Mutations in a minibinder designed against a DHH family phosphoesterase

The target is a DHH family phosphoesterase from Methanosarcinaceae.

Target sequence: MRKKSVKVLKNSAYVVNTNNSISKAAIYAASYGRREVGIAAEYREKKGAYDLSIRSRGEVDLNRILRSVAPSFGGSGGGHPVAAGARIPKDSLESFLRAFDKKIGEAKEVKQK

Starting binder sequence: MSRREAARRALRRMLRDFREFRRASASDPDFDHFVFNTLLDYFLDRYADVLTEEDVREAERQFRRVYERN

This is the structural model for those sequences.
């Protein structure tokens, strides 16, 4: 069920609208996609937005990246370095996911170099 | 330091981070509750091997306290 919905980017993997625990879905997406960051997005019809549960298995600080990126897409986000949430307007989800993934990659390159 | 002590330190840090999120964000209350749940779920999963049922209830109470003070 969840595995056929996993989409894989350069540094993250995500699932959308799973019927199971959203936190477990985020962990699963990272594991199945073999990516450092996993994301599970659930649509909130009354808000016209997705709520995202996000987990990191690695070194990036999700809270810092989300607080930097989410407002640019009309959303918000934050939490803890390895476990965080975001709310992203429906029409901005795809562009947010690409920008977020790029930021993860940039954060990793700074540490490696 | 024991894993149980590590869990208590992690809980304090996560509660601090959640408090800072609440203070810094002009968030919708139900989104704040969503963030509360994603942090709590991480904590409970990460430290499952050293948490008693009473520890779980206490962690839930502490997160709820931070959430409700706003």
């Amino acid at each position: 069920m969840r595995k056929k919905s996993v989409k894989v980017l350069k540094n993250s993997a995500y699932v959308v609208n799973t019927n199971n625990s959203i936190s477990k879905a985020a962990i699963y997406a990272a594991s199945y996609g073999r990516r450092e960051v996993g994301i599970a997005a659930e649509y909130r019809e009354k808000k016209g937005a997705y709520d995202l549960s996000i987990r990191s298995r690695g070194e990036v600080d999700l809270n810092r990246i989300l607080r930097s990126v989410a407002p640019s897409f009309g959303g918000s986000g934050g939490g803890h370095p390895v476990a965080a949430g975001a709310r992203i307007p429906k029409d901005s989800l795809e562009s947010f996911l690409r920008a977020f993934d790029k930021k993860i990659g940039e954060a990793k390159e700074v540490k490696q170099k | 330091m024991s894993r149980r002590e590590a869990a208590r330190r992690a809980l304090r840090r996560m509660l601090r981070d959640f408090r800072e999120f609440r203070r810094a964000s002009a968030s919708d209350p139900d989104f704040d509750h969503f963030v509360f749940n994603t942090l709590l779920d991480y904590f409970l999963d990460r430290y499952a091997d050293v948490l008693t049922e009473e520890d779980v209830r206490e962690a839930e109470r502490q997160f709820r306290r931070v959430y409700e003070r706003n």

Every structure and binding outcome described here is computed, not measured.

The first step puts tyrosine in place of both Asp17 and Phe21 of the binder, and asparagine in place of Asp30. Predicted binding with these mutations worsens sharply. Originally, Asp17 hydrogen bonds to target His80, Phe21 lies against target Gly77 and Gly78, and Asp30 forms salt bridges with target Lys47 and Arg87. Added bulk and lost charge could both matter, but the variant cannot be placed reliably, and the starting design remains the current lead.

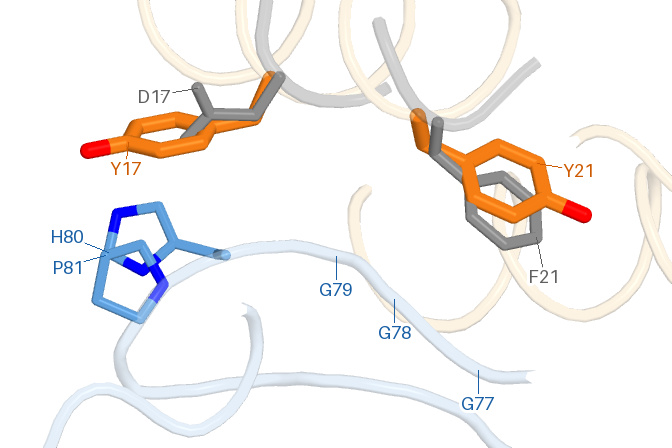
Tyrosine in place of Asp17 and Phe21 near target Gly77, Gly78 and His80, with old side chains gray, new ones orange and target residues blue. Each close-up shows one of several predicted models, with close polar atoms joined by dashes; the discussion ignores those that don't recur across predictions.

What valine in place of Phe21, proline in place of Val35 and phenylalanine in place of Tyr42 produce is much weaker predicted binding. No dependable complex emerges. In the current lead, Tyr42 rests on target Arg55, Val82 and Ala83, while Val35 only grazes the target. Proline may disrupt the binder's second helix, which carries most of the interface.

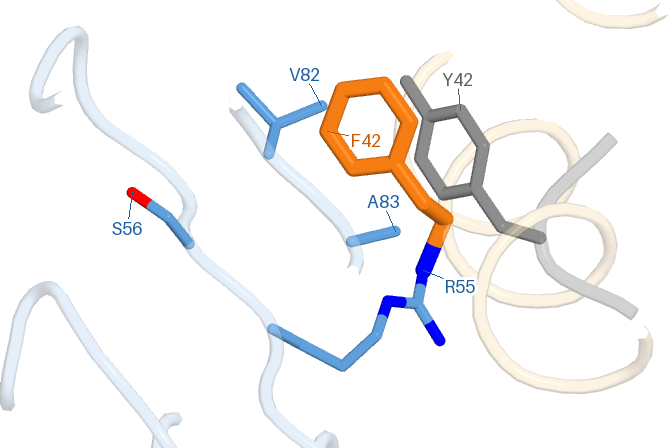
Phenylalanine in place of Tyr42, near target Arg55, Val82 and Ala83.

With glutamate in place of Asp28, tryptophan in place of Phe31 and phenylalanine in place of Tyr42, our model estimates greatly diminished binding. Beforehand, the loop residue Asp28 pairs with target Lys47 and Arg87, and Phe31 fits against target Ser76 and Gly85 through Arg87. Tryptophan may be too large there, though the variant's position is too uncertain to tell.

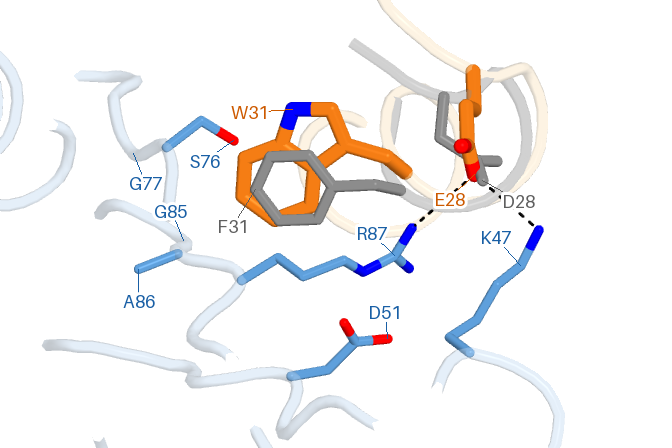
Tryptophan in place of Phe31 and glutamate in place of Asp28, near target Lys47, Ser76 and Arg87.

Binding with histidine in place of Phe34 and valine in place of Thr38 is predicted to hold. Like phenylalanine, His34 contacts target Ile22 and Asp51, and it adds a hydrogen bond to the backbone of target Leu52. Val38, similar in shape to threonine, stays against target Ser53 and Ala84 but gives up the hydrogen bond to Ser53. Binder Asp30 also comes near the like charge of target Asp51. Gains and losses may cancel, and neither mutation is kept.

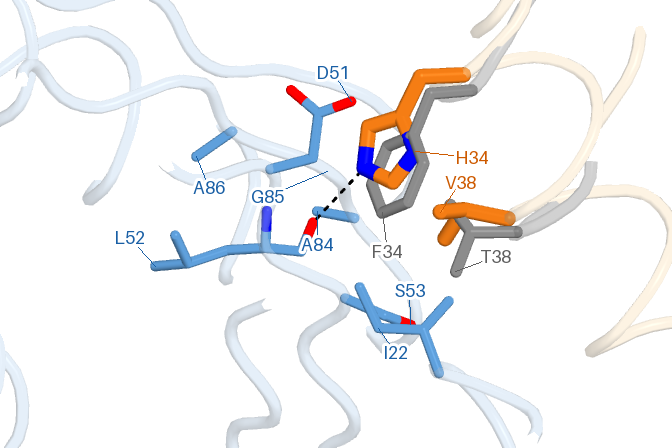
Histidine in place of Phe34 and valine in place of Thr38, near target Ile22, Leu52 and Ser53.

Phenylalanine in place of Met14 and leucine in place of Phe31 produce far weaker modelled binding. Phe14 loses methionine's contact with target His80, and Leu31 reaches only target Ser76, suggesting that it cannot cover the surface a flat ring does. The binder's Asp17 also loses its hydrogen bond to target His80, and its Asp28 the salt bridge to target Lys47.

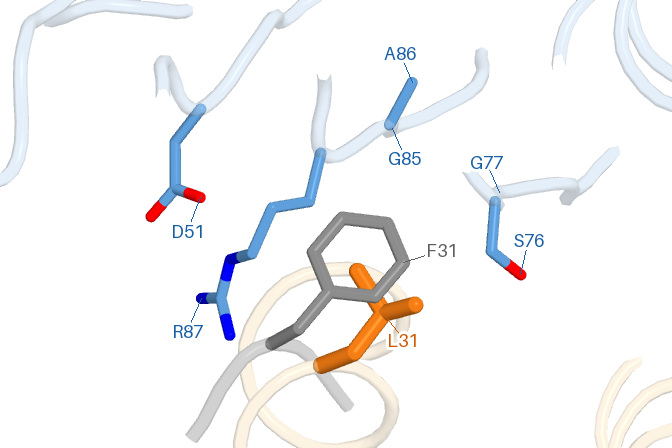
Leucine in place of Phe31, near target Ser76, Gly85 and Arg87.

The next step puts threonine in place of Asp30, valine in place of Phe31 and methionine in place of Phe34. Our model estimates that binding falls steeply. Thr30 touches target Lys47 and hydrogen bonds to target Arg87, but cannot form salt bridges. Val31 retains only target Arg87, while Met34 leaves target Ile22 and Ser53 for Gly85 and Ala86. Losing a charge and two aromatic rings plausibly outweighs the new contacts.

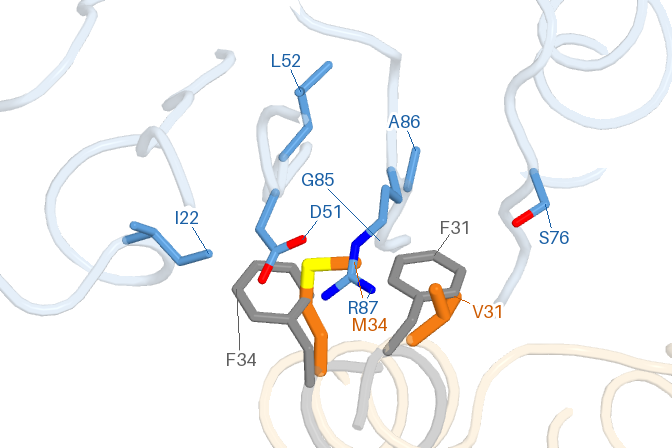
Methionine in place of Phe34 and valine in place of Phe31, near target Asp51, Gly85 and Arg87.

Computed binding with tryptophan in place of Asp28, tyrosine in place of Asp30 and lysine in place of Phe34 worsens severely. The model finds no trustworthy arrangement. Both acidic partners of target Lys47 and Arg87 are gone, and a positive charge replaces the ring beside target Ile22, all of which probably suits this patch poorly.

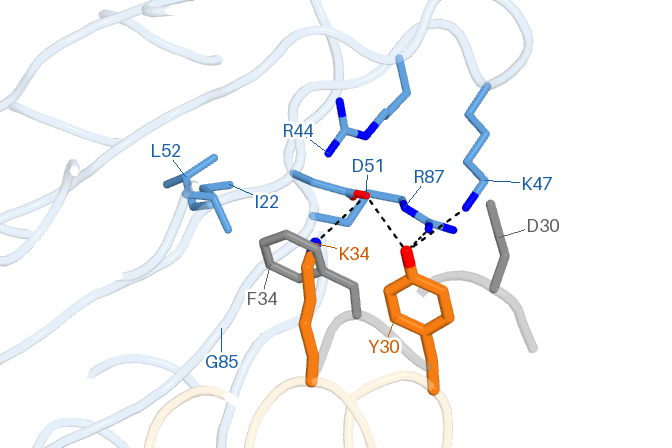
Lysine in place of Phe34 and tyrosine in place of Asp30, near target Ile22, Lys47 and Arg87.

What serine in place of Arg13 and leucine in place of Asp45 produce is tighter predicted binding. Arg13 lies against target His80, which the shorter serine only brushes. Whereas Asp45 hardly reaches target Ile27, Leu45 settles against target Lys24, whose long hydrocarbon stem can suit a nonpolar partner. That contact may explain the gain, although neither mutation is tested alone. This variant becomes the current lead.

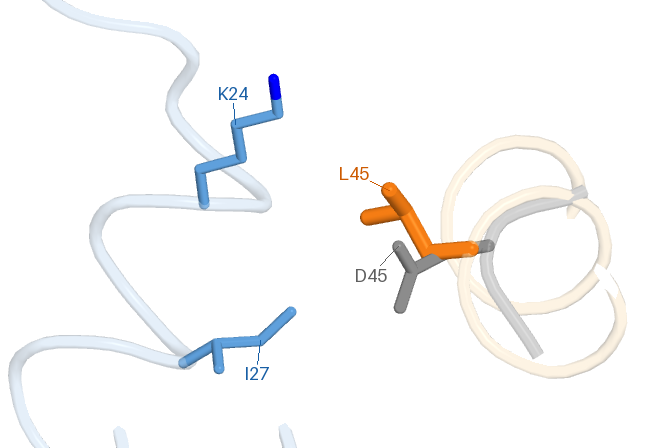
Leucine in place of Asp45, near target Lys24 and Ile27.

For phenylalanine in place of Leu39 and aspartate in place of Tyr42, our model estimates much poorer binding. It offers no reliable placement. In the current lead, Leu39 meets target Gly79 and Ala83, and Tyr42 covers target Arg55, Val82 and Ala83. Phenylalanine may crowd the first site, while aspartate, despite the nearby arginine, may be too short and polar for the second.

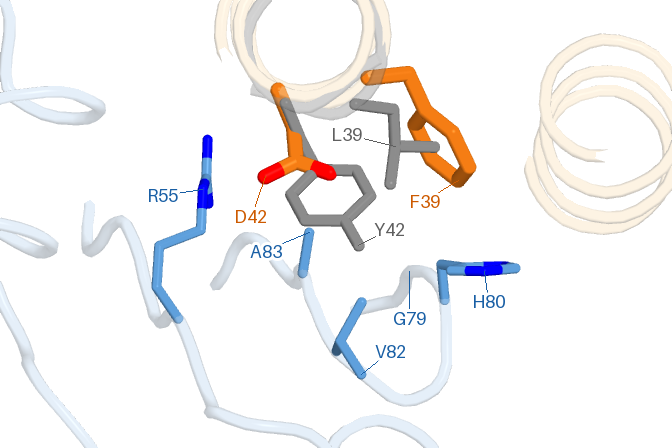
Aspartate in place of Tyr42 and phenylalanine in place of Leu39, near target Arg55, Gly79 and Ala83.

Binding with glycine in place of the binder's Ser27 and glutamine in place of Thr38 is expected to hold. Position 27 makes no lasting target contact either way. Gln38 preserves threonine's hydrogen bond to target Ser53, the backbone hydrogen bond with Arg55 and the contact with Ala84, but drops the side-chain bond to Arg55. Binder Leu45 also slips off target Lys24. The current lead stands.

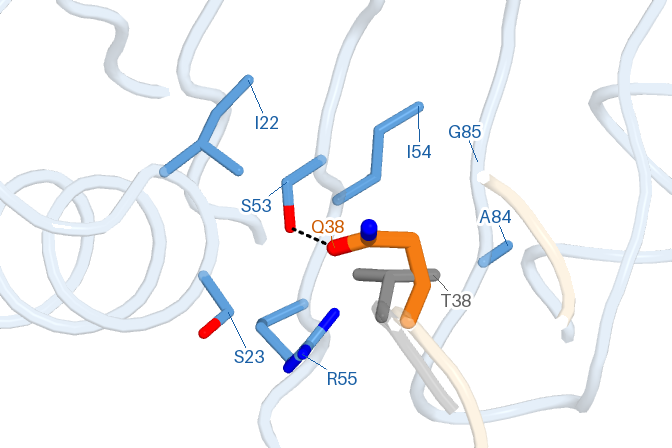
Glutamine in place of Thr38, near target Ser53, Arg55 and Ala84.

Serine in place of Asp17, together with glutamine in place of Thr38, produces essentially unaltered predicted binding. Ser17 still touches target His80, but the hydrogen bond to that residue now comes from binder Ser13, which may compensate. Gln38 behaves much as before, and binder Asp28 loses its salt bridge to target Lys47. The variant is not adopted.

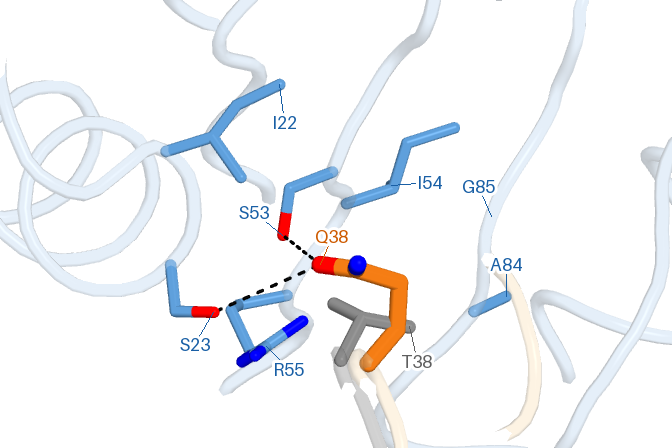
Glutamine in place of Thr38, beside target Ser53, Ile54 and Arg55.

The following step combines serine in place of Asp17, lysine in place of Phe36 and glutamine in place of Thr38. Our model estimates that this boosts binding. Ser13, Ser17 and Gln38 act much as in the previous step, and binder Phe31 additionally reaches target Gly77. Only Lys36 distinguishes the two variants, so it appears to make the difference in this background. Yet neither residue at position 36 steadily touches the target, so its contacts do not explain why. All three mutations enter the current lead.

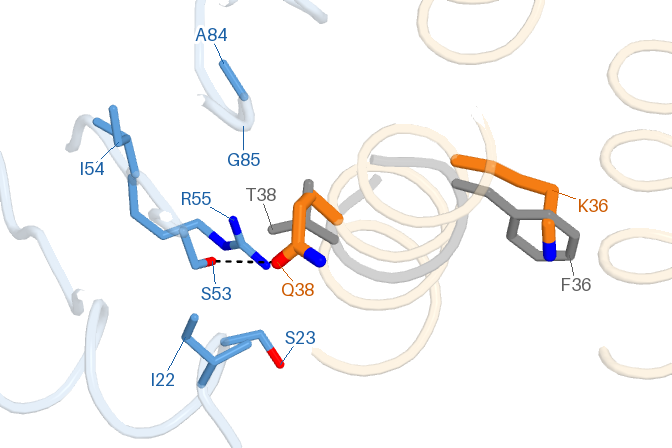
Glutamine in place of Thr38 and lysine in place of Phe36, with target Ser53, Arg55 and Ala84.

Modelled binding with leucine in place of Met14 and glutamate in place of His33 holds. Leucine, nonpolar and similar in size to methionine, keeps the contact with target His80, while position 33 has no consistent partner on the target. Binder Asp30 gains a salt bridge to target Lys47 without evident benefit, and the current lead is unchanged.

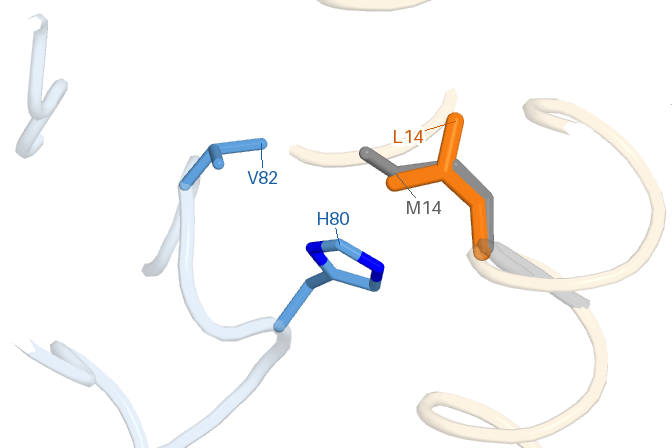
Leucine in place of Met14, near target His80 and Val82.

What leucine in place of both Met14 and Tyr67 produces is about the same predicted binding. Leu14 again rests on target His80, and position 67, in the binder's third helix, has no steady hold on the target before or after. Neither mutation is carried forward.

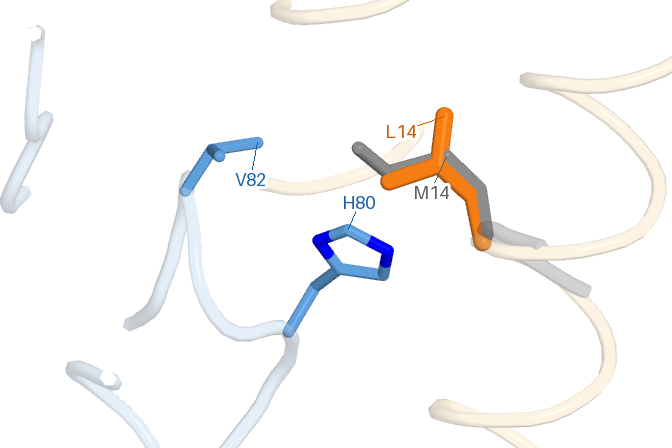
Leucine in place of Met14, beside target His80 and Val82.

With leucine in place of Phe21, asparagine in place of Asp28 and isoleucine in place of Val35, our model estimates little change in binding. Leu21 keeps the contact with target Gly78, and the larger Ile35 reaches target Gly85, which valine only skims. Asn28 forfeits the salt bridge to target Arg87, perhaps offset by one gained between binder Asp30 and target Lys47. The current lead stays.

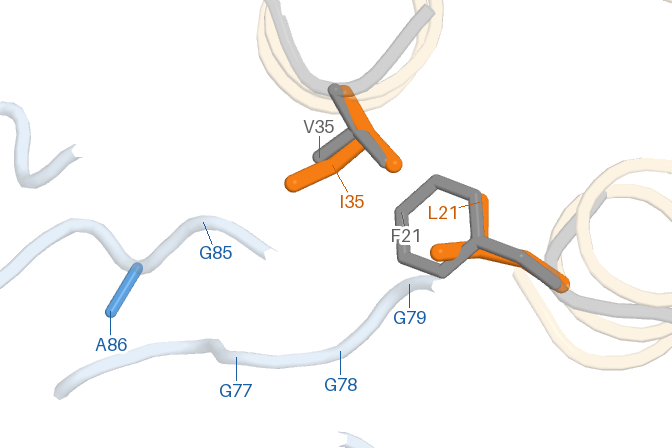
Isoleucine in place of Val35 and leucine in place of Phe21, near target Gly78 and Gly85.

Predicted binding with tyrosine in place of Phe21, lysine in place of Asp28 and phenylalanine in place of Tyr42 worsens greatly. Without a credible complex, the cause is uncertain. Lys28 could repel target Arg87, formerly a salt-bridge partner, while a hydroxyl is added near target Gly78 and another removed near target Arg55.

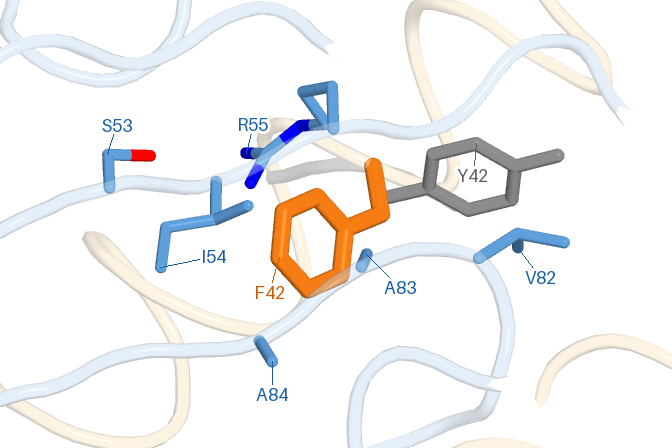
Phenylalanine in place of Tyr42, with the variant overlaid on the earlier design's pose, near target Arg55, Val82 and Ala83.

The best design overall, predicted to bind better than the start and with a confidently modelled interface, carries Ser13, Ser17, Lys36, Gln38 and Leu45: MSRREAARRALRSMLRSFREFRRASASDPDFDHFVKNQLLDYFLLRYADVLTEEDVREAERQFRRVYERN

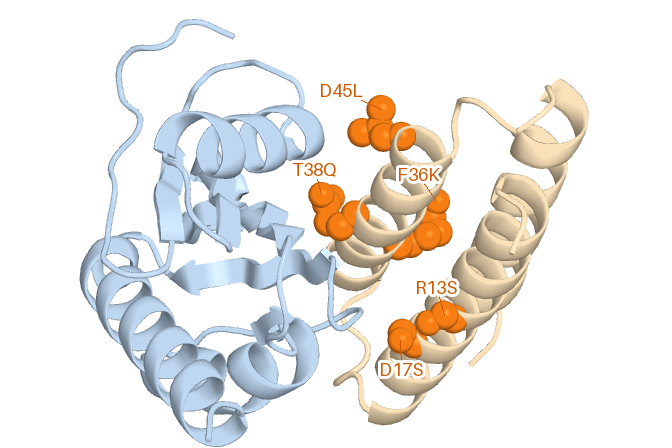
The final complex, with the target pale blue, the binder pale orange and side chains that differ from the start as orange spheres.

The predictions favor a second helix that presents large, mostly nonpolar side chains: Phe31 against target Ser76, Gly77 and Gly85 through Arg87; Phe34 against target Ile22, Asp51 and Leu52; Leu39 against target Gly79, His80 and Ala83; Tyr42 against target Arg55, Val82 and Ala83; and Leu45 against target Lys24. Around these, binder Asp28 and Asp30 answer the charge of target Arg87, while binder Gln38 and Asp41 hydrogen bond to target Ser53 and Ser23, respectively. On the first helix, serines at 13 and 17 and methionine or leucine at 14 suit target His80, and Phe21 covers target Gly78. Outside the direct contacts, lysine is favored over phenylalanine at binder position 36.

In the combinations tried, the predictions tolerate binder Leu21, Asn28, His34, Ile35 and Val38. They disfavor every variant that replaces Asp30, Phe31 or Tyr42, and those with tyrosine at 21, lysine at 28 or proline at 35. None of these mutations is tested alone, so individual blame is uncertain, but they are the changes to avoid first.